User: The target is the pentacotripeptide-repeat region of a PRORP domain-containing protein from Mesangiospermae: MIRSGCHPNEETFNVLISAFCKNEDFDGAVQVLREMVRRSVPFDSRTVHQVCNGLEHQGKYQLAKELLKELEAKKFLQEPLGN

The starting antibody Fv, with heavy (HC) and light (LC) chains each numbered sequentially: VH: EVQLVESGGGLVQPGRSLRLSCAASGFTSLLDIEHWVRQAPGKGLEWVSGIIILNDKTDYADSVKGRFTISRDNAKNSLYLQMNSLRAEDTALYYCAKSLLPFGGVPIGNYYWGQGTLVTVSS VL: DIQMTQSPSSLSASVGDRVTITCRASQSIGNYLNWFQHKPGKAPKLLIYGASSLQSGVPSRFSGSGSGTDFTLTISSLQPEDFATYYCQQSITSTPHTFGQGTKLEIK

Backbone model:
Amino acid sequence: MIRSGCHPNEETFNVLISAFCKNEDFDGAVQVLREMVRRSVPFDSRTVHQVCNGLEHQGKYQLAKELLKELEAKKFLQEPLGN
Amino acid sequence: EVQLVESGGGLVQPGRSLRLSCAASGFTSLLDIEHWVRQAPGKGLEWVSGIIILNDKTDYADSVKGRFTISRDNAKNSLYLQMNSLRAEDTALYYCAKSLLPFGGVPIGNYYWGQGTLVTVSS
Amino acid sequence: DIQMTQSPSSLSASVGDRVTITCRASQSIGNYLNWFQHKPGKAPKLLIYGASSLQSGVPSRFSGSGSGTDFTLTISSLQPEDFATYYCQQSITSTPHTFGQGTKLEIK
């Protein structure tokens, strides 16, 4: 859990997400990813894909959709149409 | 491993309609983008249409806009292309394909193809 | 619409040759450039994504370079199984995914 007053970098968040994913705690991974977004810490497509696929395999489709829609709303998704 | 199988191709007269289907193995992800791509005889690959699973947004090449409609049946995990007002230039081998939504401005591999279904539009 | 132009349209080469195929976009596409190999009777195969990233299972003799508008696919030592048509494709937006016209590579 990331607490107020901590100043983790991208590597710290990646270690946390990897640990949550390894333990199949994709709800925890979502919380870390949301905190990365809140703090404007960079992440890449592979991180999002790993968490989303994990949620989908657990049947947590609504949570996966909510996460992806949050990322779309914050402009982390590449534009869907070119014209 | 993703497997895609197209069906519904055949010989049709100009002005008629045809519906192509693409059955996907496994589970369709919210991360998927699904496409139709065609190759006319002696020509290159031409992107025809796509649908983004996350938001159901569709897109079409200008050459087919207004005549073709891309759609899905989520229960059957199937992609469709409804082709109306067919023309001789629509004669092609039609592939379905699947790619992934990119995030953070980072390009992604993972592009999968079916083997194609042949559409011939001729009098 | 983004136009993708490949050069040459066709070429012949011998086993062992170094082959270079180029692709130009009508506007900047960053590094959102894929290279596909397409053989008769088979589905297209992704070789390179992100302009320069080698897809898993693709031989290391294939490489890609470039960004913006100008891109290159290189085969460092041509093999008999490399006879195919090669396509570049832009994917800077989620759709469309526009292809170049193709480059047919014939092995002498």

Expert: All structures and mutation effects here are computed predictions, not measurements.

User: How would you describe the impact of HC F103I on binding?

Expert: Negative, most likely. In CDR-H3, HC F103 hydrogen-bonds to target S45 through its backbone and packs against S45, V48, H49, L68, L71 and L77. With isoleucine, the model cannot place the complex reliably. A shorter, branched side chain probably cannot fill this largely hydrophobic pocket.

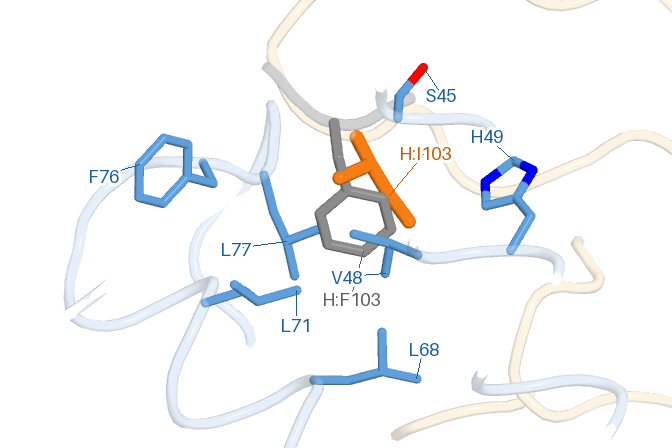
HC F103I near target V48, L68 and L71, with the old side chain gray, the new one orange and target residues blue. These views use one predicted model apiece and draw its polar contacts as dashes; the text follows the consensus of the predictions, so the two can differ.

User: I'm tempted to drop HC T58V/F103L. Would that mean missing a better binder?

Expert: No, predicted binding falls steeply, and no dependable structure emerges. HC T58 in CDR-H2 only grazes target L81, so I suspect the loss of the HC F103 ring, though this step cannot separate the mutations.

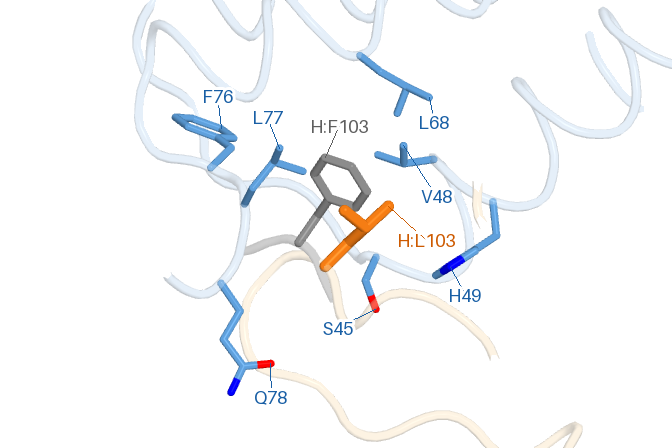
HC F103L near target V48, H49 and L77.

User: Is LC T93Y/T95A better, worse or the same as the parent?

Expert: Better, by prediction, so it becomes the parent. In CDR-L3, threonine 93 merely brushes target Q78 and E79, whereas tyrosine packs against L77. Alanine 95 loses a backbone hydrogen bond to target G82, while LC I92 gains contact with L81. Added hydrophobic packing may explain the gain, but neither mutation is tested alone.

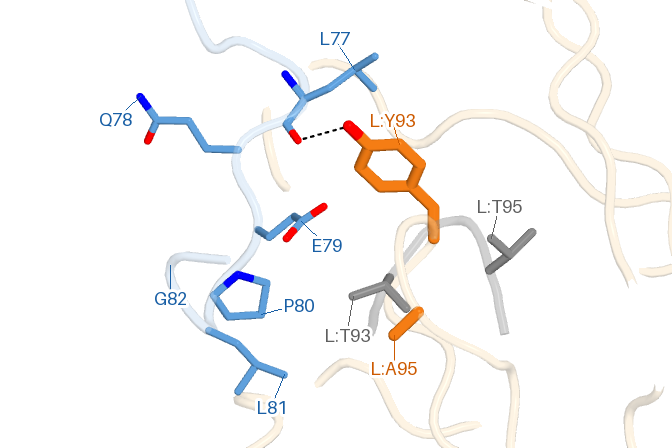
LC T93Y/T95A beside target L77 through G82.

User: What does LC Y32R/Y93N do to binding?

Expert: It probably weakens it. LC Y32 in CDR-L1 rests on target P80, and LC Y93 on L77. Their polar replacements hardly reach the target, and new heavy-chain contacts with Q78, P80 and L81 apparently fail to compensate.

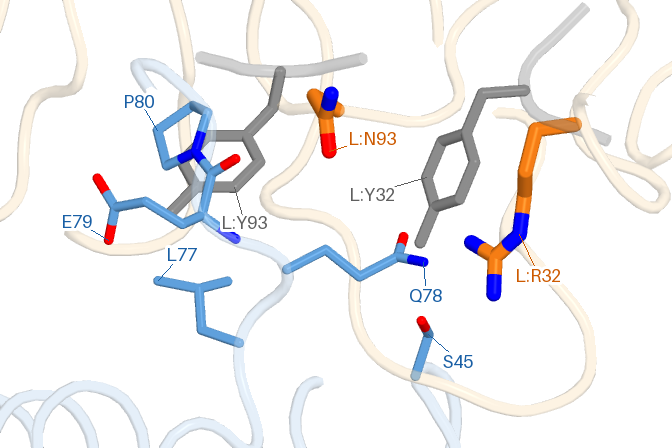
LC Y32R/Y93N beside target L77, Q78 and P80.

User: Would I miss a better binder by skipping HC N55Y/L101S?

Expert: No, modelled binding is far worse. HC N55 in CDR-H2 hydrogen-bonds to target E72, while HC L101 in CDR-H3 packs against L77 and makes a backbone hydrogen bond to H49. The variant's placement is too uncertain to interpret, and either mutation could be responsible.

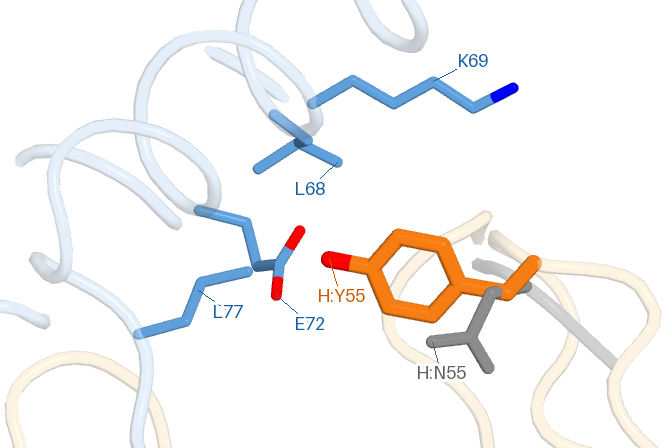
HC N55Y near target K69 and E72.

User: Is HC P102F better, worse or the same?

Expert: It is predicted to be worse. In this parent, the CDR-H3 proline skims target S45, F76 and L77. Phenylalanine adds packing and a backbone hydrogen bond with Q78, although LC I92 loses L81. The contacts don't readily explain the decline; proline's rigidity may help shape the loop.

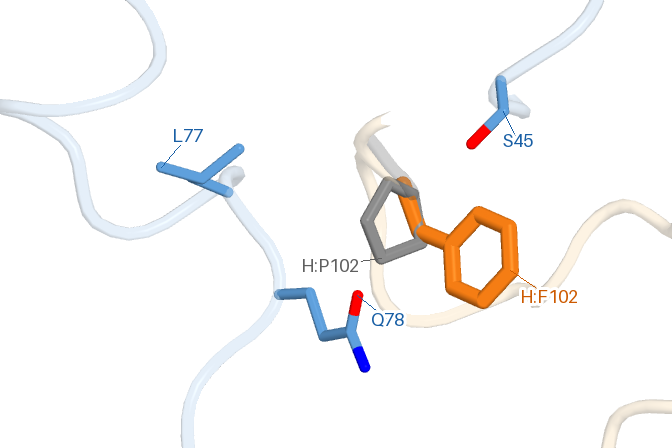
HC P102F near target S45, L77 and Q78.

User: How would you describe the impact of HC L101E?

Expert: Strongly negative, most likely. The leucine lies against target L77, and glutamate leaves no reliable bound arrangement. Burying a charge beside that hydrophobic side chain is plausibly costly.

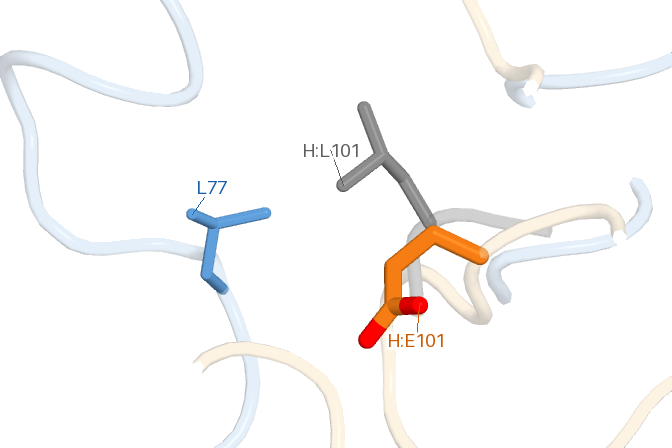
HC L101E beside target L77.

User: I'm tempted to drop HC L54F. Would I lose anything?

Expert: Yes, keep it; it is expected to bind better and becomes the parent. This CDR-H2 leucine packs against target L68 and K69. Phenylalanine keeps both and reaches E72 and L77, though HC L30 loses L68. The broader ring seems to bridge the target's helix and the following loop.

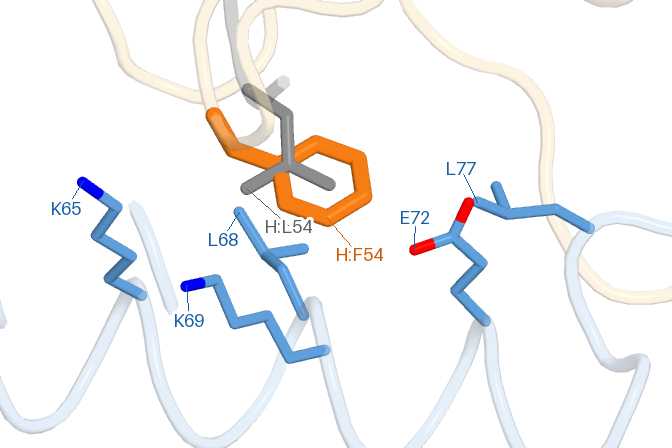
HC L54F among target L68, K69, E72 and L77.

User: How does LC Y32F compare with the parent?

Expert: About the same in the prediction, so the parent stays. Tyrosine hydrogen-bonds to the backbone of target Q78 and touches P80; phenylalanine packs against Q78 instead. The hydroxyl appears dispensable.

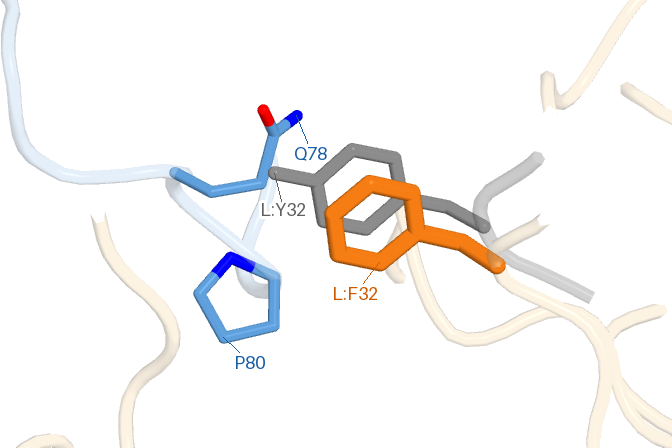
LC Y32F beside target Q78 and P80.

User: What is the effect of HC F103Q?

Expert: Negative, most likely. Glutamine hydrogen-bonds to the backbone of target S45 and R46 and still touches V48 and H49, but abandons L68, L71 and L77. HC G104 also loses its backbone bond to target F76. Polar bonds seem a poor substitute for a ring spanning the pocket.

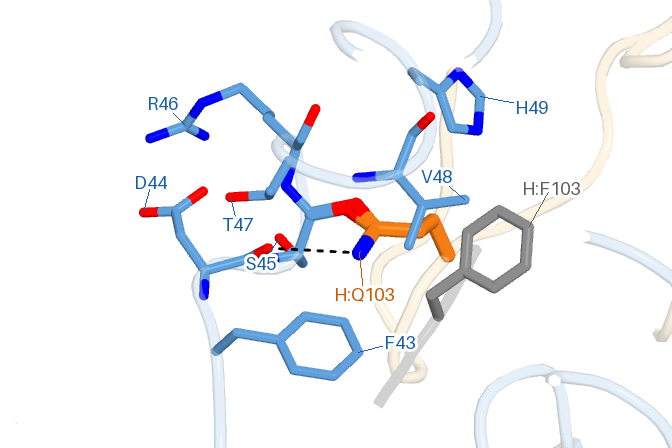
HC F103Q near target S45, R46, V48 and H49.

User: Would dropping HC N55Y with LC Y93L cost me a better binder?

Expert: No, computed binding declines sharply. HC Y55 trades the hydrogen bond to target E72 for packing against E72 and P80. LC L93 contacts Q78 instead of L77, and HC F27 loses target Y61. Both variants containing HC N55Y fare badly, which casts suspicion on it without isolating it.

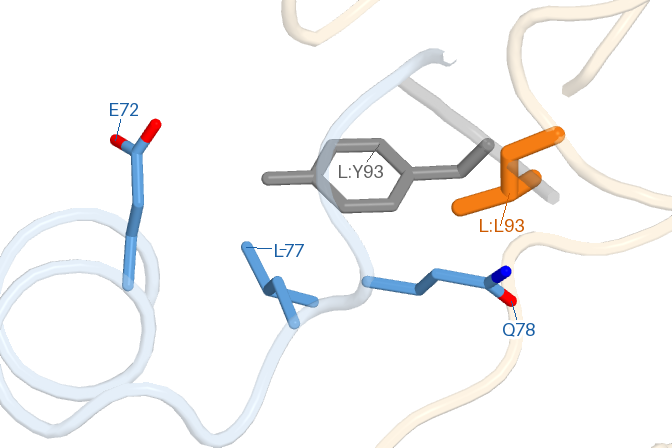
LC Y93L near target L77 and Q78.

User: Is HC L30I/L101I better, worse or the same?

Expert: Much worse, the model suggests. In CDR-H1, isoleucine 30 keeps its backbone bond to target E56 and its contact with A64, but swaps K65 for L68. Isoleucine 101 retains the H49 bond and loses L77. HC F27 again leaves target Y61. Branching nearer the backbone may spoil the fit at either position.

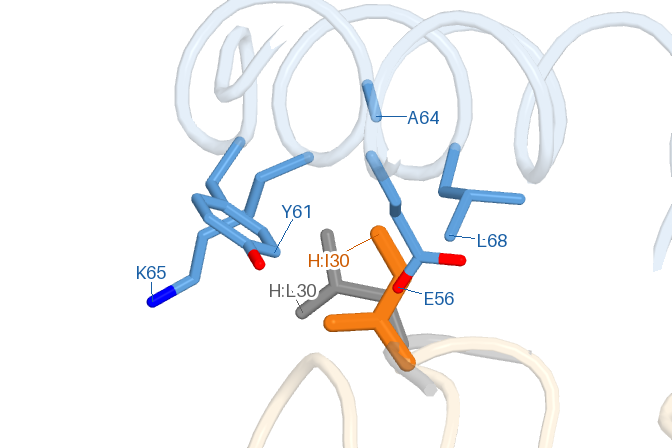
HC L30I near target E56, A64, K65 and L68.

User: How would you describe the impact of LC Y93L alone?

Expert: Positive, most likely, making it the parent. Leucine keeps tyrosine's contact with target L77 and adds packing and a backbone hydrogen bond with Q78. LC S91 also bonds to Q78, so the smaller side chain may let CDR-L3 settle closer. This points to HC N55Y as the liability in their earlier pairing.

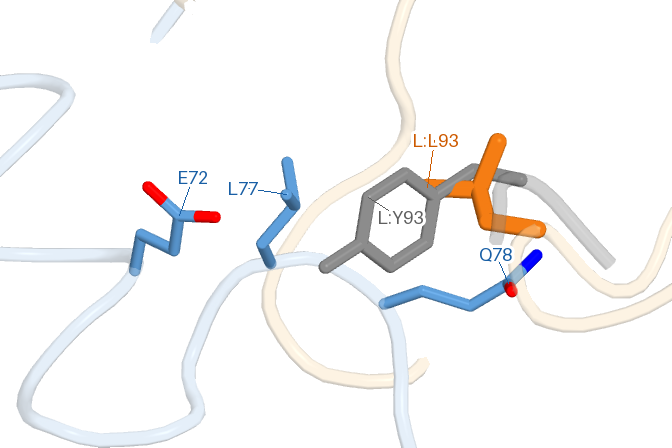
LC Y93L beside target L77 and Q78.

User: Would I miss anything by dropping HC F27H/G104D?

Expert: No, predicted binding is far weaker. HC F27 in CDR-H1 packs against target E56 and Y61, while histidine holds no lasting contact. Aspartate 104 keeps glycine's backbone bond to target F76 and adds packing there, but brings charge beside an aromatic ring. Either change could hurt.

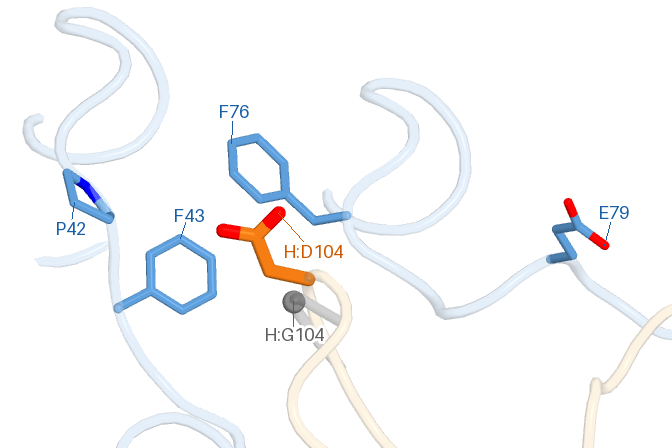
HC G104D near target F43 and F76.

User: How does HC K57N with LC L93S compare with the parent?

Expert: Worse, by prediction. In CDR-H2, asparagine cannot maintain lysine's salt bridge to target E72. LC S93 touches E79 but gives up L77 and Q78, and LC S91 loses its Q78 bond. Both losses could contribute.

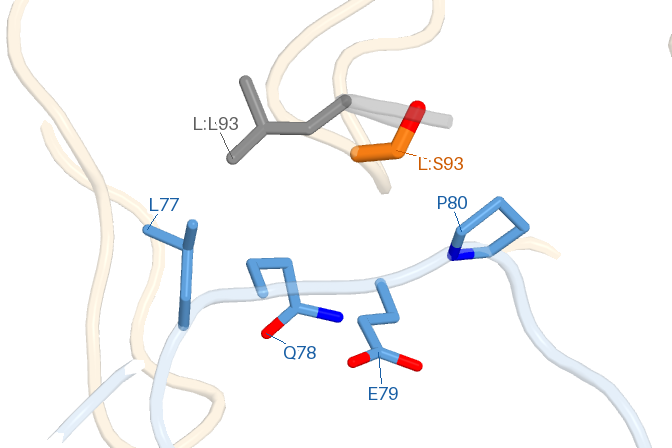
LC L93S beside target L77, Q78 and E79.

User: Which design comes out best overall?

Expert: The one carrying HC L54F and LC T93L/T95A, predicted to bind far better than the start, with a confidently modelled interface: VH: EVQLVESGGGLVQPGRSLRLSCAASGFTSLLDIEHWVRQAPGKGLEWVSGIIIFNDKTDYADSVKGRFTISRDNAKNSLYLQMNSLRAEDTALYYCAKSLLPFGGVPIGNYYWGQGTLVTVSS VL: DIQMTQSPSSLSASVGDRVTITCRASQSIGNYLNWFQHKPGKAPKLLIYGASSLQSGVPSRFSGSGSGTDFTLTISSLQPEDFATYYCQQSILSAPHTFGQGTKLEIK

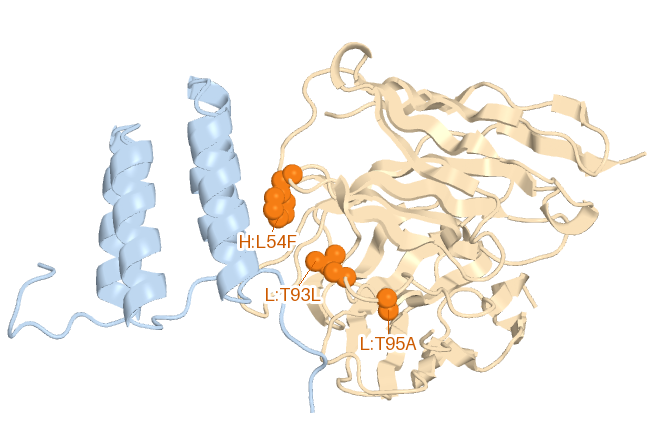
The final complex, with the target pale blue, the binder pale orange and side chains that differ from the start as orange spheres.

User: What does this target want from a binder?

Expert: The predictions favor hydrophobic coverage around target L68 and L77: phenylalanine at HC 103 in the pocket, phenylalanine at HC 54, and leucines at HC 101 and LC 93. They also favor proline at HC 102 and accept either tyrosine or phenylalanine at LC 32.

Around that core, the best design pairs HC N55 and K57 with target E72, sets HC F27 and L30 against the surface from E56 to K65, and makes backbone bonds to S45, H49, F76 and Q78. Support for HC F27, L30, K57 and G104 is less direct, since they change only in paired mutations.

The predictions argue against smaller or polar residues at HC 103, negative charge at HC 101, extra bulk at HC 55 or 102 and, more tentatively, small polar residues at LC 93.